# Side-chain edits in a nanobody directed at PCu(A)C

A methionine, with its flexible, sulfur-bearing side chain, stood out among the strand residues of the site on the target, the bacterial copper chaperone PCu(A)C. The binder was a 112-residue nanobody. Every structure and every effect on binding described here was computed, and none was measured.

Target sequence: MRNTMKYLLGFCLAFCFSSVSYAELTVSKGHVRAVPPGQKVSVAYMTLTNNTASDIVLSGAQSPDFMSVNLHRTANIDGIMTMRAQDELRIEPSQSITLAPGGLHWMLMGLKGELKITDQVPITLIFADGSQQQLSLVVKALVN

Starting nanobody: EVQLVESGGGLVQAGGSLRLSCVASGIISGILFLAWYRQPPGNERDWVATIPDDYIDYADSVKGRFTVSRDNAKNTLYLQMNSLEPEDTATYYCWDNFKRIWGQGTLVTVSS

In silico complex, binder last:
């Protein structure tokens, strides 16, 4: 008597789902400053934290509410304080960078409508790898 | 404490020119994001011009006639107003976007 043992070879077809890693910053304390009536230029502040294991290179931003959104830095050029466009911002693993008065900030130019306290401003961060991150920033009072 | 003081206002005939100054006093670093506003009699303040260092923008009603400039060594913002019209009559204010302070204003009257 021969017992035919069927060997069930468990074929584990592991689907290797390639996770597409996108640049993503942890954004905190994000807000847009309200402006006096008629002004078409404002600023946005936030803290950017890279909790990933790789450098994140921020290359720009945009918003449907403005004609342009550009990163600027206060700089001392030959003893004279100026604002200069910042083309890119590299954020290393575990680094936090604070955009705040007197330093780095988003310059929001060409406001298309109104900018009322408590409005939400959609901002898209654009990274050098071509990925994007959507933000919604609250408008805060222009005084204080 | 920082204060903004405007000067150079006065009476001028239509077609004339004036140059306004806004001087920041006190210990100042970063008079970098200044703007000009104006308030016509009986009306709200209107934006005139903004000059952060590498960006200049004007209200449509003043483009081509007004020029804003800055001397950072003197902590002074300028507004050169040419081809003045009676509609340019207003109190002109300097605004610091970073410190969120107004100057006291300087009156410009344009007679026809």
């Amino acid at each position: 008597m021969r017992n035919t043992m069927k060997y069930l070879l468990g074929f584990c077809l592991a689907f290797c789902f390639s996770s597409v890693s996108y640049a993503e910053l942890t954004v905190s304390k994000g807000h847009v400053r309200a402006v006096p009536p008629g002004q078409k230029v404002s600023v946005a502040y936030m803290t950017l934290t890279n909790n990933t294991a790789s450098d994140i290179v921020l290359s720009g931003a945009q918003s449907p509410d403005f004609m342009s959104v550009n990163l600027h830095r206060t700089a001392n050029i030959d003893g004279i304080m100026t604002m200069r466009a910042q083309d890119e911002l590299r954020i290393e693993p575990s680094q936090s960078i604070t955009l705040a008065p007197g330093g780095l900030h988003w310059m929001l130019m060409g406001l298309k409508g109104e900018l009322k306290i408590t409005d939400q401003v959609p901002i898209t961060l654009i990274f050098a790898d071509g990925s994007q991150q959507q933000l919604s920033l609250v408008v805060k009072a222009l005084v204080n | 404490e920082v204060q903004l003081v405007e000067s150079g206002g006065g009476l001028v005939q239509a077609g004339g020119s004036l140059r306004l100054s806004c001087v920041a006093s006190g210990i100042i670093s970063g008079i970098l994001f200044l703007a000009w506003y104006r308030q016509p009699p009986g009306n709200e303040r209107d934006w005139v011009a903004t000059i952060p260092d590498d960006y200049i923008d004007y209200a449509d009603s003043v483009k081509g006639r007004f020029t804003v400039s800055r001397d950072n060594a003197k902590n002074t913002l300028y507004l050169q107003m040419n081809s003045l019209e009676p509609e340019d009559t207003a109190t002109y204010y300097c605004w610091d976007n970073f410190k969120r302070i107004w100057g006291q204003g300087t009156l410009v009257t344009v007679s026809s």

Numbering ran sequentially along each chain, without an antibody scheme. Residues belong to the nanobody unless identified as the target's.

## Y55N

The starting design had no reliable pose, so Y55 in CDR2 had no assignable contacts. For the Y55N mutant, predicted binding deteriorated. Its pose was also uncertain, leaving the loss unexplained, and the edit was dropped.

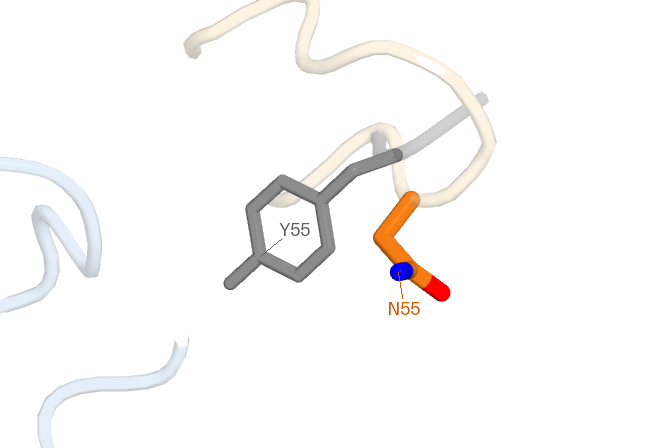
Y55N, with the old binder laid onto the new pose, the old side chain gray and the new one orange; target residues, blue in close-ups, were too distant to draw. Dashes in these pictures mark polar contacts in a single prediction; the discussion ignores those that don't recur across predictions.

## F33Y

This edit added a hydroxyl to F33 in CDR1, whose partners were likewise unknown. With F33Y in place, modelled binding fell. No dependable pose emerged to suggest why, and the starting design was retained.

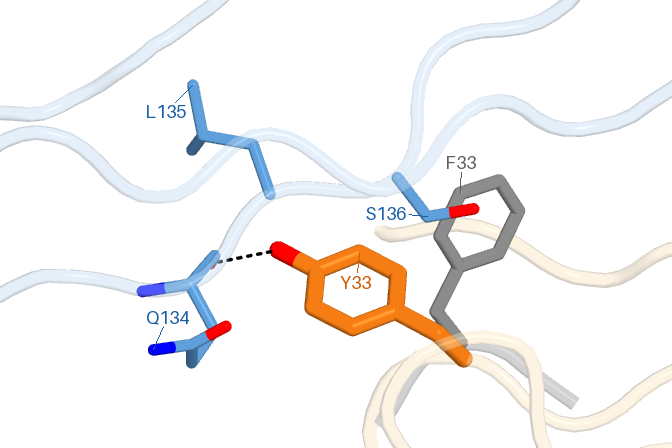
F33Y, with the old binder laid onto the new pose, near target Q134, L135 and S136.

## R100A

R100 in CDR3, also without defined contacts, was shortened to alanine. When evaluated, R100A helped predicted binding and gave the best design so far. A credible pose appeared, with A100 grazing target R33, L142, V143 and N144. Removing a long cationic side chain may have relieved crowding or repulsion near target R33.

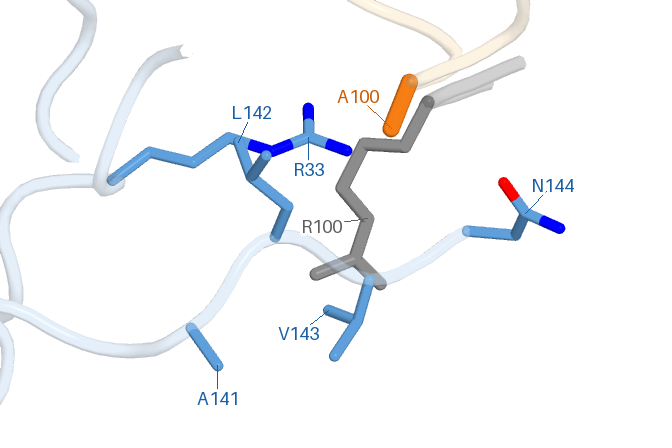
R100A beside target R33, L142, V143 and N144.

## N97L

N97 in CDR3 hydrogen-bonded to target Q39 and, through its backbone, to target R33. In silico, N97L raised the expected affinity, and it was carried forward. Leucine kept the backbone bond and settled against target S42 and V43, while W95 gained contact with target V35 and L32 lost target M83. Nonpolar packing here apparently outweighed the lost side-chain hydrogen bond.

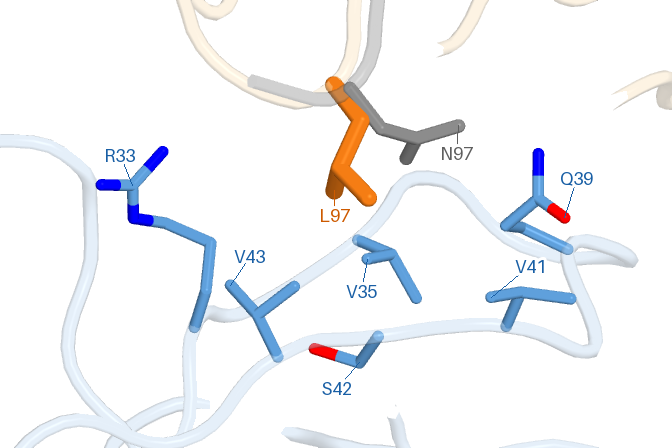
N97L with target R33, Q39, S42 and V43.

## T50L/D53G

In CDR2, T50 lay against and hydrogen-bonded to target Q39, and D53 bonded to the backbone of target M83. The prediction for T50L/D53G was weaker binding, so neither edit was kept. L50 met target V41 and W47 reached target K40, but G53 only brushed target M83. The two lost hydrogen bonds probably cost more than the new packing returned, although the edits were not separated.

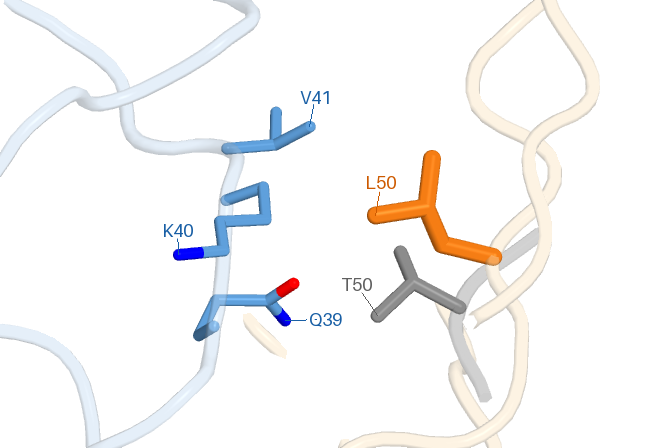
T50L with target Q39, K40 and V41.

## D57Y/F98G

D57 in CDR2 skimmed target K40. F98 in CDR3 rested on target V43, M83 and H105, with a backbone bond to target R33. The model returned essentially unaltered binding for D57Y/F98G, which was not adopted.

The pose shifted, and Y57 contacted target K40, V41, M109 and G110, hydrogen-bonding to the backbone of the last. G98 kept only its backbone bond. Gains around the tyrosine may have offset the missing phenyl ring.

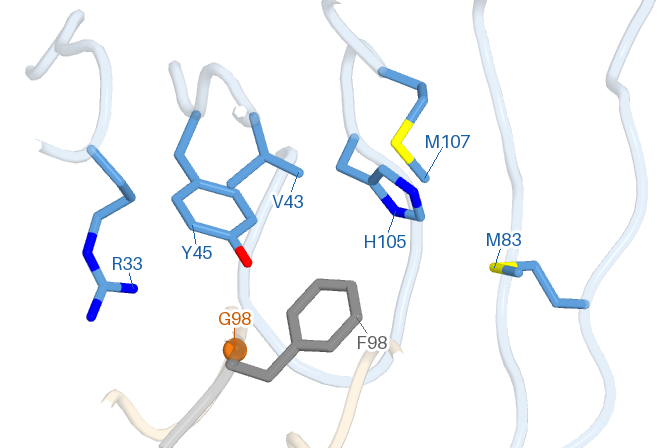
F98G with target R33, V43, M83 and H105.

## F33E/D57S

F33 sat against target V41 and M107, whereas D57 scarcely reached target K40. For the F33E/D57S mutant, computed binding worsened, and both edits were discarded. E33 contacted target M83, S57 remained marginal, and L97 lost target S42. Placing a carboxylate among nonpolar side chains was a plausible cost, though the serine could have contributed.

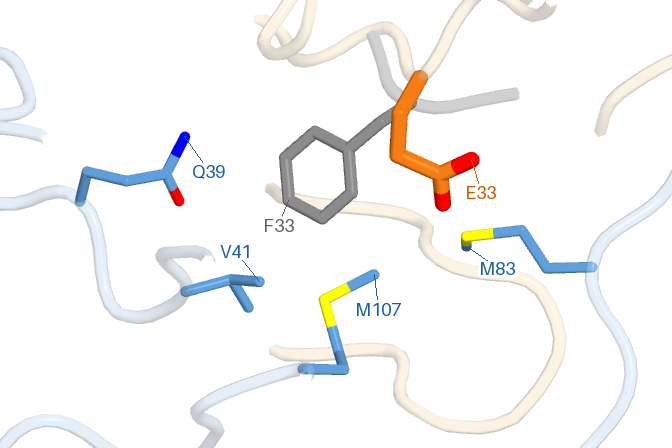
F33E with target V41, M83 and M107.

## P52A/K99N

P52 in CDR2 lightly touched target M83 and M109, as K99 in CDR3 did target L142. With P52A/K99N in place, predicted binding rose, and the mutant became the best design so far. A52 hardly met target M83 and N99 had no stable partner, so the contacts did not explain the gain.

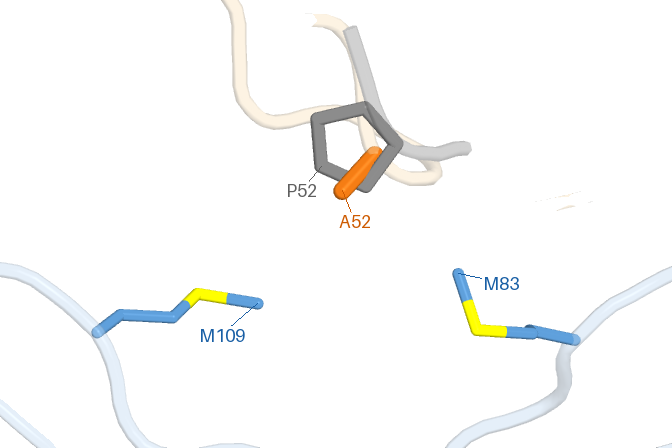
P52A near target M83 and M109.

## G30I

G30 in CDR1 made no persistent contact with the target. On evaluation, G30I neither helped nor hurt modelled binding appreciably, and glycine stayed. The isoleucine also found no partner, which probably left its added bulk with little effect.

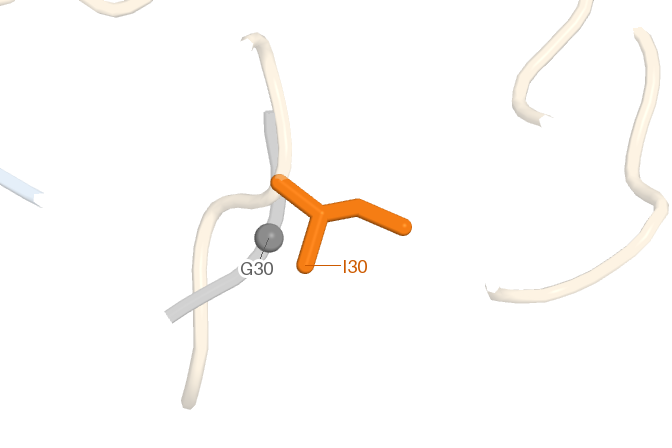
G30I, with no target residue close enough to draw.

## F33A/D53L

F33 still covered target V41 and M107, and D53 now leaned on target M83. In silico, F33A/D53L increased affinity, and both edits were carried forward. A33 lost steady contact, while L53 lay across target H72 and M83. L97 gained target V41 and F98 gained target M107, suggesting that CDR3 took over the surface vacated by the ring. Neither edit could be credited alone.

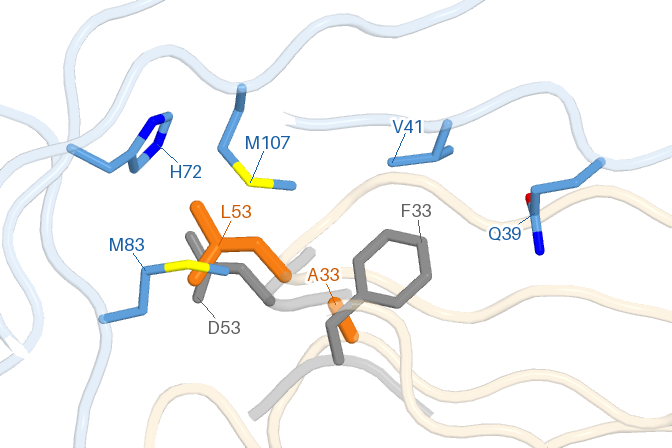
D53L and F33A with target V41, H72, M83 and M107.

## I28G/G30I/L32D/F98L

In CDR1, I28 grazed target M81, G30 had no partner, and L32 rested on target T82 and M83. F98 contacted target V43, M83, H105 and M107 and held its backbone bond to target R33. The computed result for I28G/G30I/L32D/F98L was improved binding, making it the best design so far.

G28 had no steady contact, but I30 now lay along target M81, T82 and M83. D32 preserved the leucine's packing and added hydrogen bonds to target T82 and the backbone of target M83. L98 retained target R33, M83 and H105, while Y55 gained target G110 and L97 lost target V43. A closer fit of CDR1 to this strand was a likely reason. Since G30I alone had been neutral earlier, any benefit from it seemed to depend on other edits.

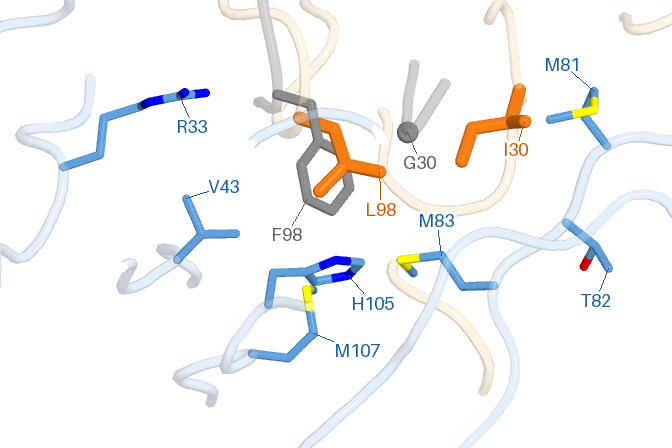
F98L and G30I with target R33, M81, T82, M83 and H105.

## S29Y/L97Y

S29 in CDR1 just reached target M81, and L97 sat on target V41 and S42 with its backbone bonded to target R33. The model indicated severely impaired binding for S29Y/L97Y, which was rejected. Y29 stayed peripheral, while Y97 kept the backbone bond, contacted target Q39 and V41, and hydrogen-bonded to that glutamine. These contacts did not account for so large a loss, though an aromatic ring may have fitted poorly at position 97.

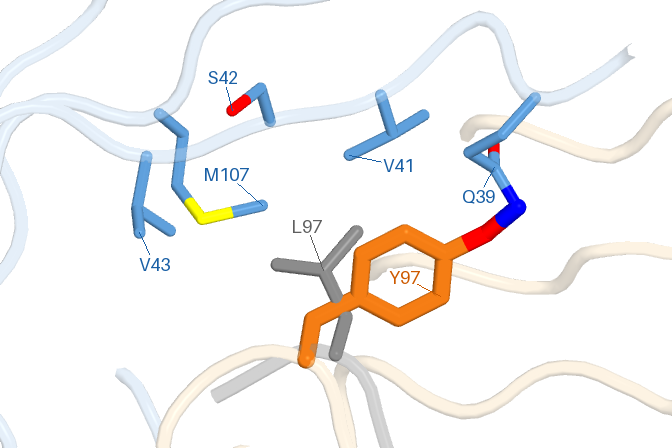
L97Y with target Q39, V41, S42 and V43.

## A35L

A35, at the end of CDR1, made glancing contact with target Q39. For the A35L mutant, predicted binding deteriorated sharply, and alanine was retained. L35 and W47 both pressed on target Q39, while T50 lost its packing there and Y55 lost target G110. The larger side chain probably crowded the glutamine and disturbed the fit of CDR2.

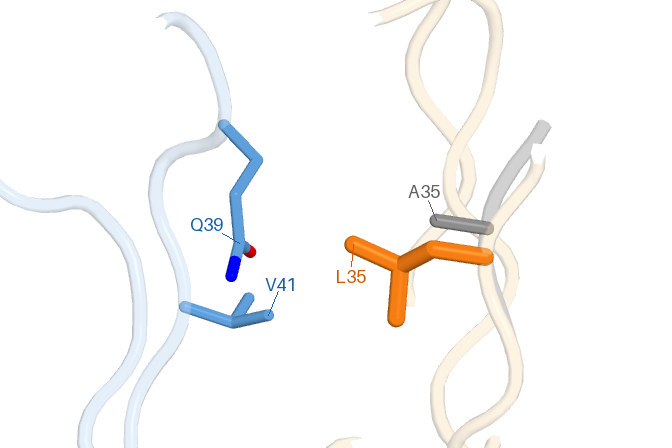
A35L with target Q39 and V41.

## L53A

L53 in CDR2 spanned target H72 and M83. With L53A in place, modelled binding stayed about level, and the best design so far was unchanged. A53 only brushed those residues. W95 gained target L142, but L98 lost target M83 and Y37 lost a hydrogen bond to the backbone of target P36. The leucine's packing appeared dispensable.

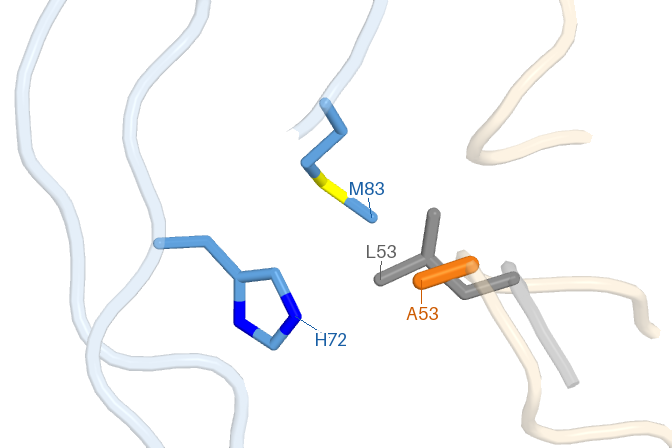
L53A with target H72 and M83.

## A35G

This edit removed the methyl group of A35, a residue that lay just within reach of target Q39. Evaluation showed that A35G hurt predicted binding, and it was dropped. G35 had no lasting contact, although L97 regained target V43. As leucine had also lost here, alanine may have filled a small space or steadied the backbone without crowding.

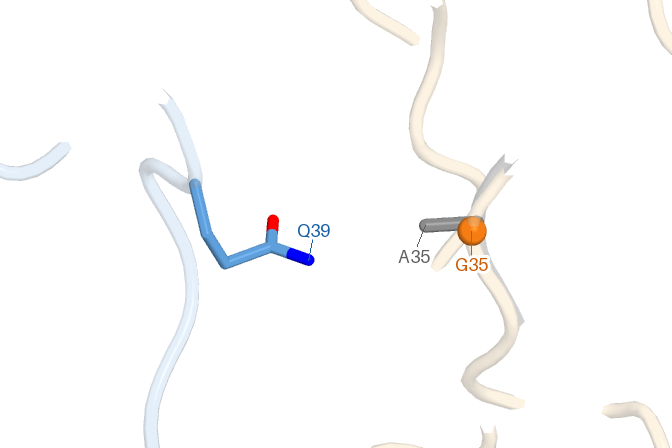
A35G near target Q39.

## L34M/L53A

L34 in CDR1 had no regular target contact, and L53 rested on target H72 and M83. In silico, L34M/L53A raised the expected affinity and became the best design so far. M34 likewise lacked a partner, and A53 skimmed target H72, M83 and M109. Because L53A alone had been neutral, the gain pointed to L34M or to the pairing. The contacts offered no explanation, but a change in the nanobody's internal packing was possible.

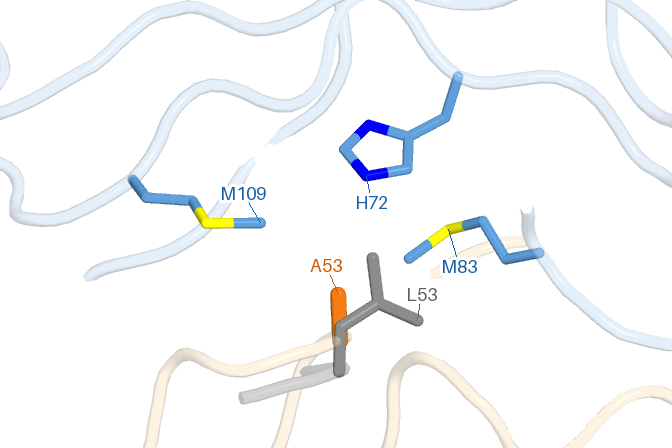
L53A with target H72, M83 and M109.

## I30T/T50R/L97V/L98N

I30 lined target M81, T82 and M83, and T50 contacted target Q39 and V41, hydrogen-bonding to the former. L97 and L98 met target V41 and H105, respectively, and both made backbone bonds to target R33. The prediction for I30T/T50R/L97V/L98N was far weaker binding, and the mutant was discarded. No reliable pose remained. Reduced nonpolar surface and a bulky charge at position 50 may have disrupted all three loops' contacts, but no single edit could be blamed.

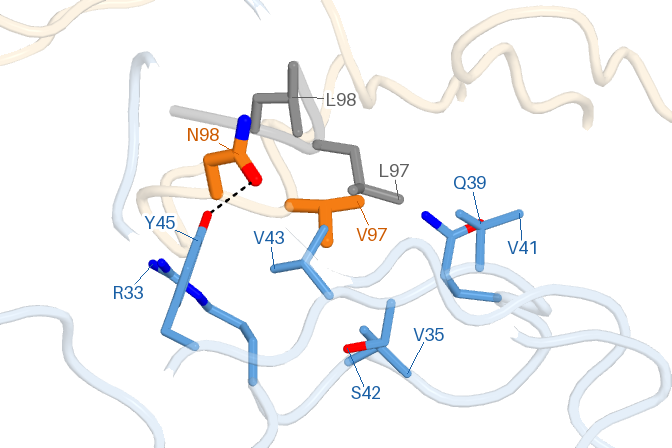
L98N and L97V with target R33, Q39, V41 and V43.

## I31V

I31 in CDR1 had no consistent partner on the target. The model gave roughly unaltered binding for I31V, which was not kept. Valine also stayed clear of the target, so losing one carbon probably mattered little.

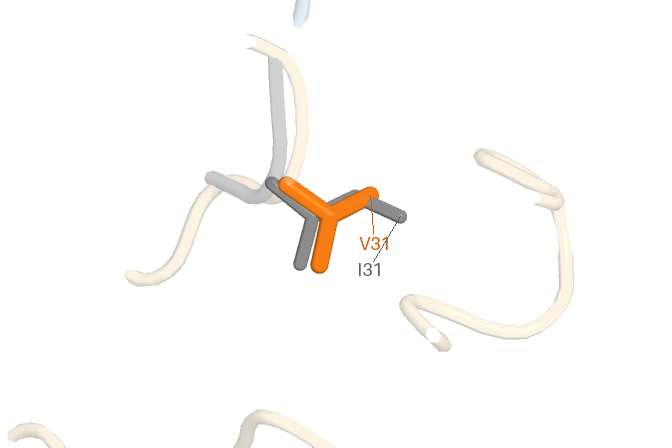
I31V, with no target residue near enough to draw.

## The resulting design

The overall best was the mutant obtained with L34M/L53A. Relative to the start it carried I28G/G30I/L32D/F33A/L34M/P52A/D53A/N97L/F98L/K99N/R100A, with far better predicted binding and a confidently modelled interface.

Final nanobody: EVQLVESGGGLVQAGGSLRLSCVASGIGSIIDAMAWYRQPPGNERDWVATIAADYIDYADSVKGRFTVSRDNAKNTLYLQMNSLEPEDTATYYCWDLLNAIWGQGTLVTVSS

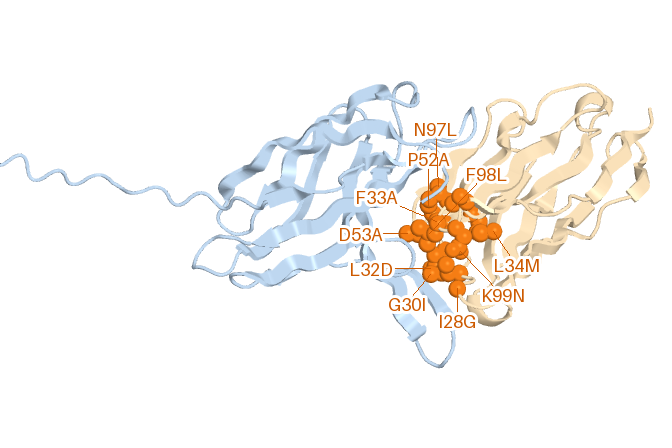
The whole final complex, with the target pale blue, the binder pale orange and side chains that differ from the start as orange spheres.

## What the predictions favored

In CDR3, the predictions favored backbone hydrogen bonds from positions 97 and 98 to target R33, with nonpolar side chains facing target V41 and H105. Leucine outperformed asparagine at 97, and alanine outperformed arginine at 100. In CDR1, the favored combination placed hydrophobic I30 and hydrogen-bonding D32 along target M81 to M83, although their separate contributions were unresolved.

Around target Q39, the preferred side chains were compact: alanine at 35 and a hydrogen-bonding threonine at 50. A52 met target V41, and Y55 covered target V41, M109 and G110. W95 and the framework aromatics Y37, W47 and W102, none of them edited, lay against the target loop from V35 to Q39.

The predictions argued against either leucine or glycine at 35. Less certainly, because the edits came in groups, they disfavored glutamate at 33, larger residues at 50, tyrosine at 97 and polar replacements at 30 and 98. Extra contacts alone were a poor guide, since leucine at 53 touched more of the target than alanine did without a clear gain in predicted binding.